A site made of exposed β-strands and nonpolar side chains poses a double chemical problem. Its backbone amides and carbonyls need hydrogen-bond partners if they are to give up water, while its hydrophobic surface needs a cover of matching shape. The site here belonged to a Nitrospirillum protein, phage repressor protein C with HTH and peptidase S24 domains.

The target sequence, possibly a single domain of that protein, was: MIIPTATASVTPRFMPVEGDSMEPTLRPGDLVAVVPVNSWCGPGLYALEVLPGALELFRCQSDYRGGIVLSRDNPRYSTRTVDQEWFLGALAAKVAGTLNLLDRQLLESRAP

The starting design was a 67-residue minibinder: SPYSGWISMSELLRRVGPDYVYFKFPDEDTVVVIMSRRRDDRRHAVVLRIPRRAFPSVLMEILKYFQ

Co-folded model of the target and the binder:
Amino acid sequence: MIIPTATASVTPRFMPVEGDSMEPTLRPGDLVAVVPVNSWCGPGLYALEVLPGALELFRCQSDYRGGIVLSRDNPRYSTRTVDQEWFLGALAAKVAGTLNLLDRQLLESRAP
Amino acid sequence: SPYSGWISMSELLRRVGPDYVYFKFPDEDTVVVIMSRRRDDRRHAVVLRIPRRAFPSVLMEILKYFQ
Repeated sequence: MIIPTATASVTPRFMPVEGDSMEPTLRPGDLVAVVPVNSWCGPGLYALEVLPGALELFRCQSDYRGGIVLSRDNPRYSTRTVDQEWFLGALAAKVAGTLNLLDRQLLESRAP
Repeated sequence: SPYSGWISMSELLRRVGPDYVYFKFPDEDTVVVIMSRRRDDRRHAVVLRIPRRAFPSVLMEILKYFQ
């Protein structure tokens, strides 16, 4: 019962992947498990609110000069670097896990 | 929730509708949850990979789903 210093348990939510920006890693119809965050939590996938009401997934890493490099896994999309203030203002969640759909029909409105 | 497009684990379970769930622990930081409507047919499974810290809440929802 006693869990010393362990990261507190979290309740994930599942965000649908829209568009092709993270292909081939994630495809439309996939889900990612996200945890709301309000600060930089290390490199990884983040959900950022680039425009009001519009969440997008970015692979984020530090440039080690005070900036954060935002990239997409789809090479058709460009990379850009933002400062910490911009990042924190856009930050909604970090991806903590993924859901792989081996049969996409199971989630697209068909019950067995 | 301020993230209106996101679904809960309970809603995910409702949409997938699994009859079978099992777990793999490939390393100390990862839990793999395999949800299937068919016994022993992983080609039609939904596979969820989550960090260990999310496992207690996910497990709780799975147990509720089968009660």

Every structure and effect on binding below is a prediction model's presumably sensible guess, and none was measured.

In the starting model, the binder's third strand formed backbone hydrogen bonds with target Thr98 and Asn100. Its N-terminal loop and first helix gathered around target Phe14, and its second helix lay along target Val10 to Pro12. Each new design was made from the best one so far, the incumbent, and compared with it.

The first design combined p.Ile7Leu with p.Phe55Ala and was predicted to boost binding. In the binder's N-terminal loop, Leu7 kept the backbone hydrogen bond to target Phe14 but gave up isoleucine's packing against that residue. Position 55, in the second helix, had no consistent target contact before or after. Elsewhere, binder Ala45 gained a backbone hydrogen bond to target Leu102, and binder Val46 reached target Leu106. Binder Tyr3 moved from target Pro36 to Leu55, while binder Trp6 left target Phe14. The interface may have settled into a better fit, though neither substitution could be credited alone. Both were carried forward.

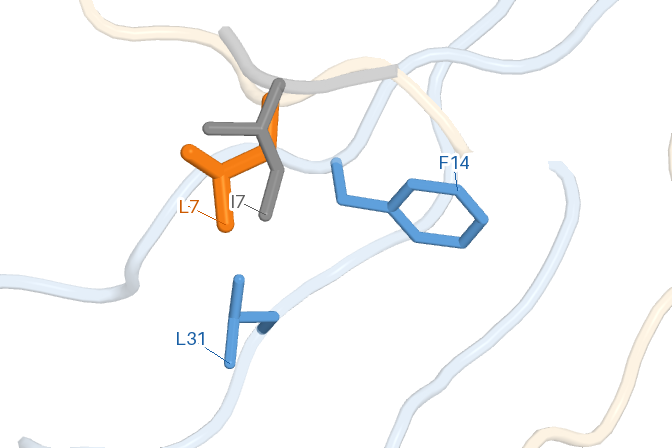
The p.Ile7Leu substitution beside target Phe14 and Leu31, with the old side chain in gray, the new one in orange and target residues in blue. Here and below, any dashes link polar atoms that lie close in one sampled model; the text goes by what most predictions agree on, which may be fewer bonds.

With p.Arg53Ser, predicted binding stayed about the same. In the binder's second helix, Arg53 had both rested against target Val10 and hydrogen-bonded to it through the backbone. Serine kept only the bond, and the recently gained contacts with target Leu102 and Leu106 disappeared. The long arginine side chain seemed dispensable, but the incumbent stayed.

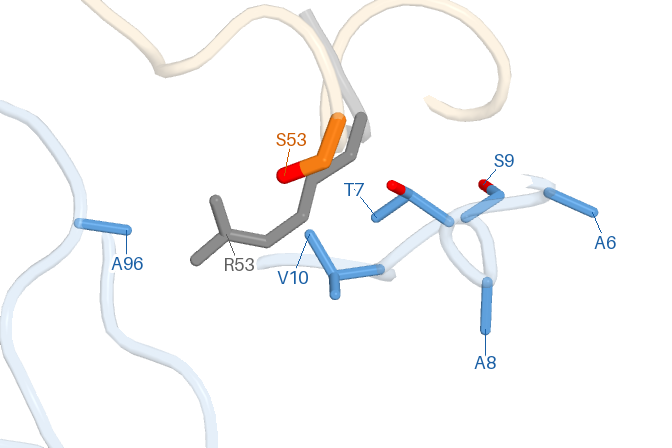
The p.Arg53Ser substitution near target Ala6 through Val10 and Ala96.

Pairing p.Ala45Gly with p.Val47Glu was likewise predicted to leave binding essentially unchanged. These third-strand positions retained their backbone hydrogen bonds to target Leu102 and Asn100, respectively. Valine's packing against target Leu102 was lost, as was the contact of binder His44 with target Asp103. Strand pairing uses main-chain atoms, which may explain why such different side chains were tolerated. Neither was kept.

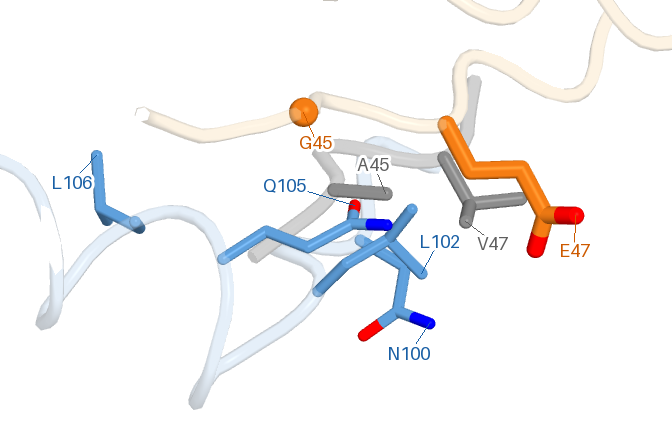
The p.Val47Glu and p.Ala45Gly substitutions with target Asn100, Leu102, Gln105 and Leu106.

Next came p.Val16Leu and p.Ser57Val, which together made no appreciable difference to predicted binding. In the first helix, the longer Leu16 settled against target Leu107, which valine had only grazed. In the second, Val57 still touched target Thr11 but lacked the hydroxyl that had bonded to the backbone of target Val10. Binder Ala45, Val46 and Val58 also lost contacts. Gains and losses may have cancelled, and the incumbent remained.

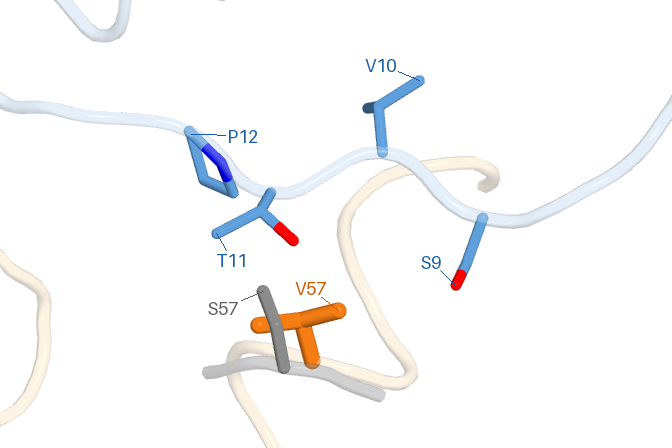
The p.Ser57Val substitution alongside target Ser9 through Pro12.

On its own, p.Leu12Phe was predicted to diminish binding. Leu12, in the binder's first helix, had nestled against target Phe14 and Leu99. The variant could not be placed reliably on the target, so its contacts were unknown. Since phenylalanine is also hydrophobic, the likely trouble was fitting a broad, rigid ring into a space that suited leucine.

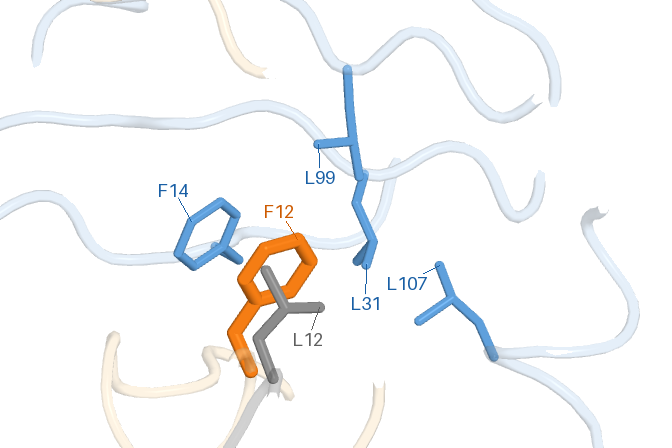
The p.Leu12Phe substitution among target Phe14, Leu31, Leu99 and Leu107.

A design carrying p.Tyr3Phe and p.Leu7Ala was predicted to diminish binding sharply. In the incumbent's N-terminal loop, Tyr3 lay against target Leu55 and Ala92, and Leu7 made the backbone bond to target Phe14. No trustworthy arrangement emerged for the variant. Alanine can make the same bond, but its methyl group may have been too small to steady the loop. The missing tyrosine hydroxyl could also have mattered.

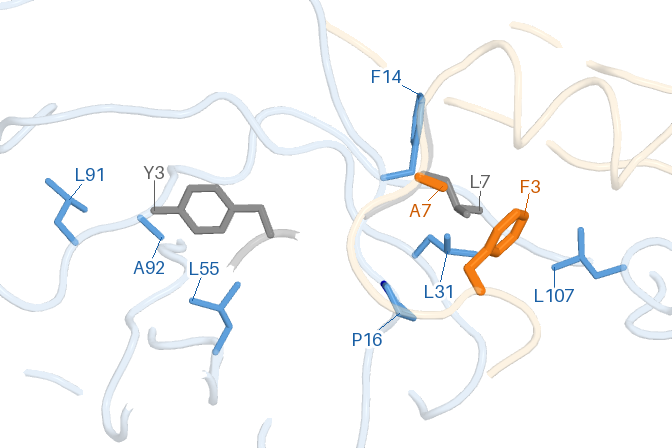
The p.Tyr3Phe and p.Leu7Ala variant laid onto the earlier design's pose, with target residues including Phe14, Leu31, Leu55 and Ala92.

For p.Leu12Glu with p.Arg53Phe, the prediction was again greatly diminished binding. The binder's position became uncertain, leaving the old contacts as the only guide. Glutamate would bring a carboxylate to the place where leucine had met target Phe14 and Leu99, and stripping water from a charge is costly. That was a plausible cause, although the new ring at binder position 53, near target Val10, could not be ruled out.

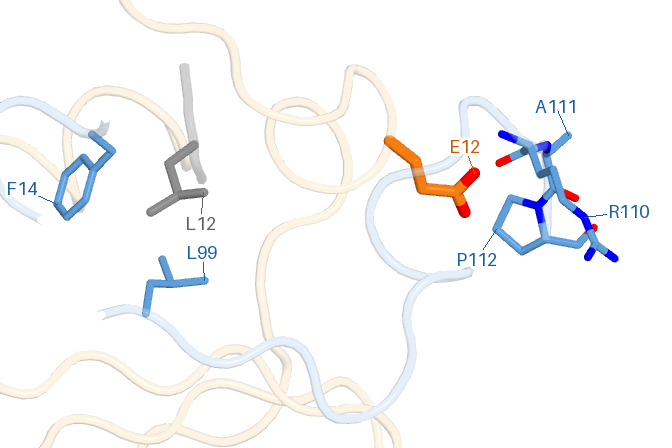
The p.Leu12Glu substitution laid onto the earlier design's pose, near target Phe14, Leu99 and Arg110.

The single substitution p.Leu7Asn was predicted to diminish binding severely, and the model found no convincing way to seat the binder. Leucine's only steady target contact had been its backbone bond with Phe14, which asparagine could in principle also make. The side chain therefore seemed to matter in a way the contacts did not reveal. Perhaps its hydrophobic bulk held the loop in position, a job that a polar amide would do poorly.

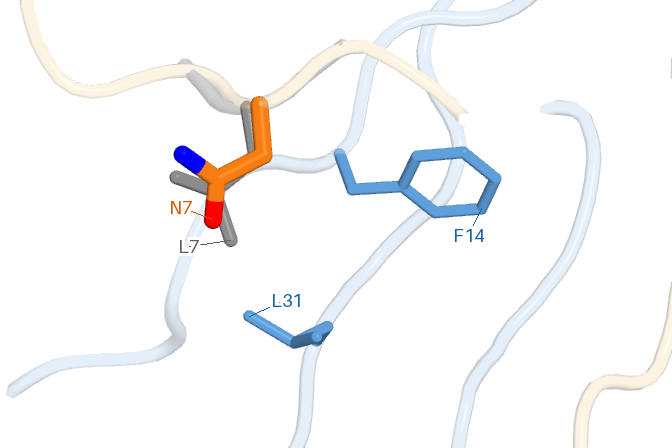
The p.Leu7Asn substitution next to target Phe14 and Leu31.

Together, p.Leu12Val and p.Ile50Glu were predicted to diminish binding by a wide margin. The resulting complex was too uncertain to read. The shorter valine may have failed to reach target Phe14 and Leu99. Ile50, in the binder's third strand, had only brushed target Ala33, but a charge in that nonpolar neighborhood could have disturbed either the interface or the binder's own fold.

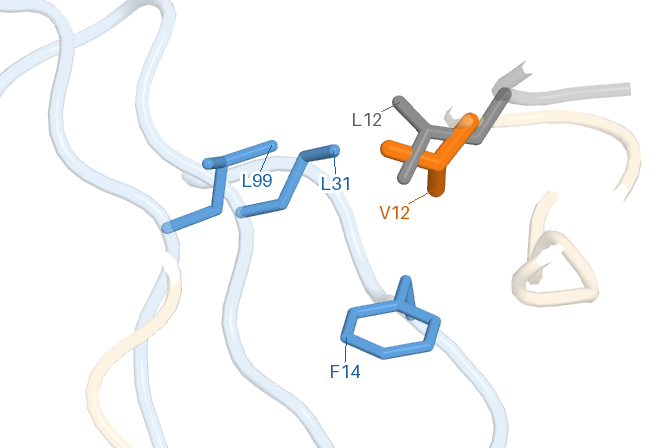
The p.Leu12Val substitution with target Phe14, Leu31 and Leu99.

Combining p.Leu7Val with p.Arg49Gly also steeply diminished predicted binding, leaving no dependable picture of the complex. Binder Arg49 had paired its backbone with target Thr98 and hydrogen-bonded to target Asn100. Glycine removes the side chain and makes a strand more flexible, so it may have loosened the pairing. Valine might separately have given the N-terminal loop less support.

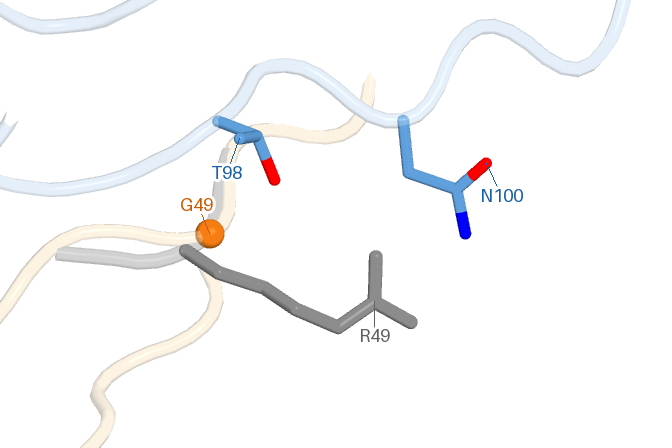
The p.Arg49Gly substitution opposite target Thr98 and Asn100.

The trio of p.Leu7Arg, p.Arg43Glu and p.Ser57Thr was predicted to diminish binding. It put a charge at the binder's link to target Phe14, reversed a loop charge on the fringe of target Leu102 and Asp103, and added a methyl group near target Val10 and Thr11. The new contacts could not be established. Given the asparagine result, position 7 was a natural suspect, though repulsion between binder Glu43 and target Asp103 was also possible.

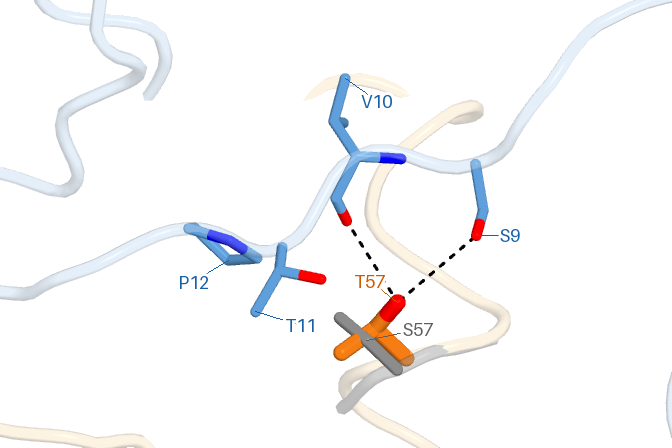
The p.Ser57Thr substitution beside target Ser9 through Pro12.

Introducing p.Arg43Asp and p.Leu48Lys was predicted to diminish binding drastically. From the third strand, binder Leu48 had pressed against target Phe14 and Leu99, the same patch that binder Leu12 covered. The variant had no well-defined placement, but burying a lysine there would probably be expensive. Aspartate at the more peripheral position 43 may have added to the penalty.

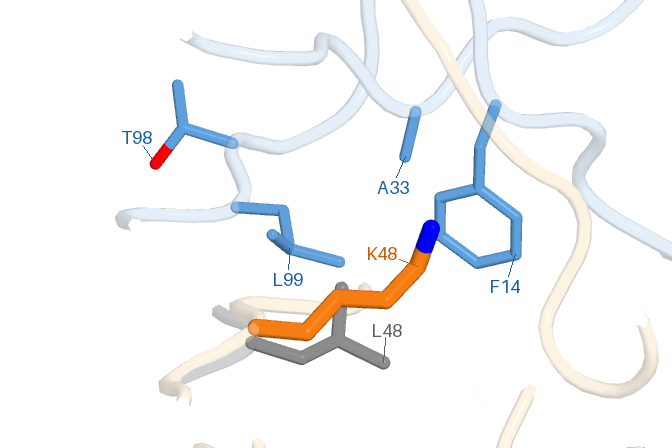
The p.Leu48Lys substitution laid onto the earlier design's pose, with target Phe14, Ala33, Thr98 and Leu99.

Tried alone, p.Leu7Phe was predicted to diminish binding. Binder Phe7 preserved the backbone bond and added packing against target Phe14 and Leu31, while binder Pro2 picked up target Leu55. These contacts did not explain the decline, though the ring may have introduced strain. A richer set of contacts was no guarantee of a better prediction, and the first design remained the incumbent.

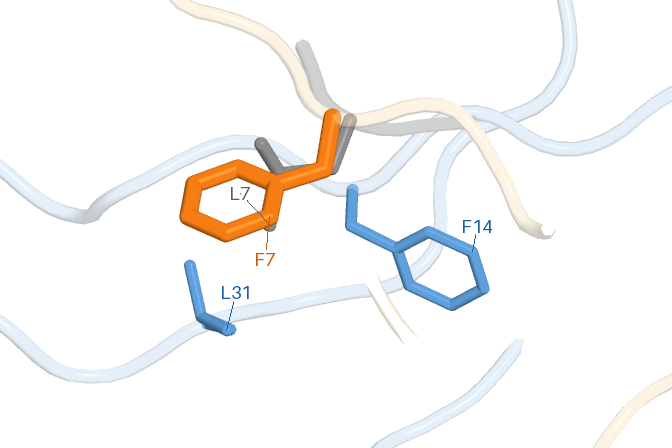
The p.Leu7Phe substitution near target Phe14 and Leu31.

The design with p.Tyr3Arg and p.Ala54Phe was predicted to boost binding greatly. In the second helix, Ala54 had touched only target Pro12, whereas phenylalanine spread across target Thr11, Pro12 and Val35. Aromatic rings pack well against proline, so covering this surface plausibly helped. Meanwhile, binder Arg3 gave up tyrosine's packing and merely skimmed target Ala92. Binder Pro2 now met target Gly53 and Leu55, binder Leu7 reached target Leu31, and binder Val46 lost target Leu106. Either the helix or the loop could have supplied the gain, and both substitutions entered the new incumbent.

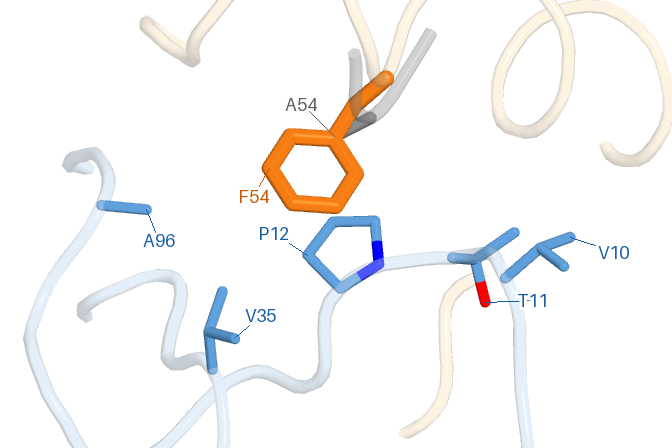
The p.Ala54Phe substitution with target Val10, Thr11, Pro12, Val35 and Ala96.

On that background, p.Val46Ala was predicted to boost binding further. Valine at this third-strand position had leaned on target Leu99 and Leu101, while alanine made only glancing contact with target Leu99 through Leu101. Reduced packing offered no obvious explanation, but a smaller side chain may have let the paired strands sit more comfortably. The substitution was retained.

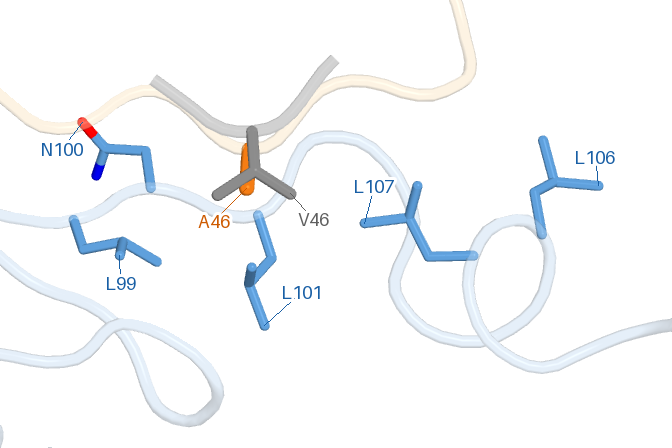
The p.Val46Ala substitution near target Leu99 through Leu101, Leu106 and Leu107.

Adding p.Val31Leu, p.Ile50Leu and p.Ser57Ala gave a predicted boost in binding. Binder Leu50 packed against target Pro12, where isoleucine had only skirted target Ala33, Ala96 and Gly97. Binder Ser57 was by then making little contact, and alanine, which favors helices, fitted against target Val10 and Thr11. Position 31, in the second strand, remained without a steady target partner. Binder Met9 also gained target Thr11, while binder Phe54 lost target Val35. Closer nonpolar packing along the target's Val10 to Pro12 loop was a reasonable explanation, although the individual contributions were not separated. All three were kept.

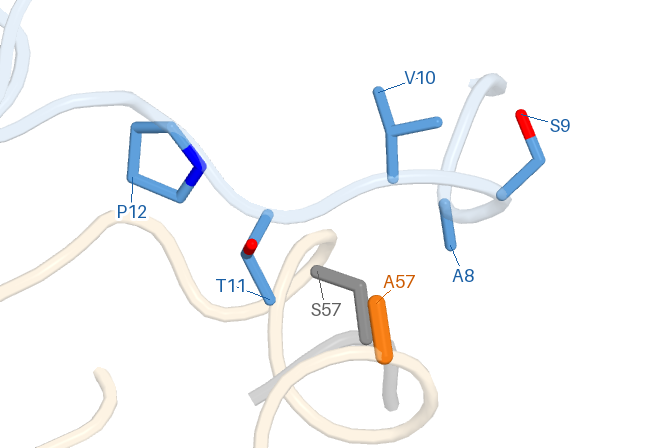
The p.Ser57Ala substitution alongside target Ala8 through Pro12.

That design was the best overall, and was predicted to bind far better than the start. It carried p.Tyr3Arg, p.Ile7Leu, p.Val31Leu, p.Val46Ala, p.Ile50Leu, p.Ala54Phe, p.Phe55Ala and p.Ser57Ala.

Its sequence was: SPRSGWLSMSELLRRVGPDYVYFKFPDEDTLVVIMSRRRDDRRHAAVLRLPRRFAPAVLMEILKYFQ

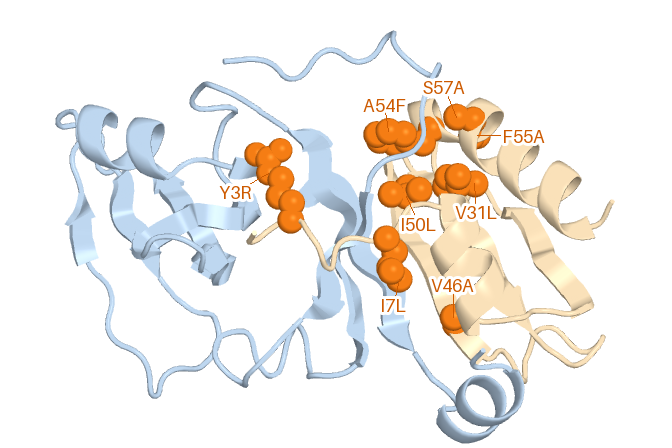
The whole final complex, with the target in pale blue, the binder in pale orange and side chains that differ from the start as orange spheres.

Taken together, the predictions favored backbone pairing surrounded by hydrophobic side chains of the right size. Binder positions 45, 47 and 49 paired with target Leu102, Asn100 and Thr98, and binder position 7 with target Phe14. Leucine was the favored residue at 7, and also at 12 and 48, which covered target Phe14 and Leu99. Along the target's Val10 to Pro12 loop, the preferred combination was binder Leu50, an aromatic Phe54 and a small Ala57, while the paired strand did better with alanine than valine at 46. Binder Trp6 packed broadly and binder Asp19 formed a salt bridge with target Arg110 in the final model, but neither was varied.

The predictions disfavored phenylalanine at binder positions 7 and 12, and asparagine at 7. Designs with a charge at 7, 12, 48 or 50, a smaller residue at 7 or 12, or glycine at 49 also fared worse, although those substitutions always came with others. Side chains at 45, 47 and 53 appeared to allow more freedom, provided their backbone hydrogen bonds stayed in place.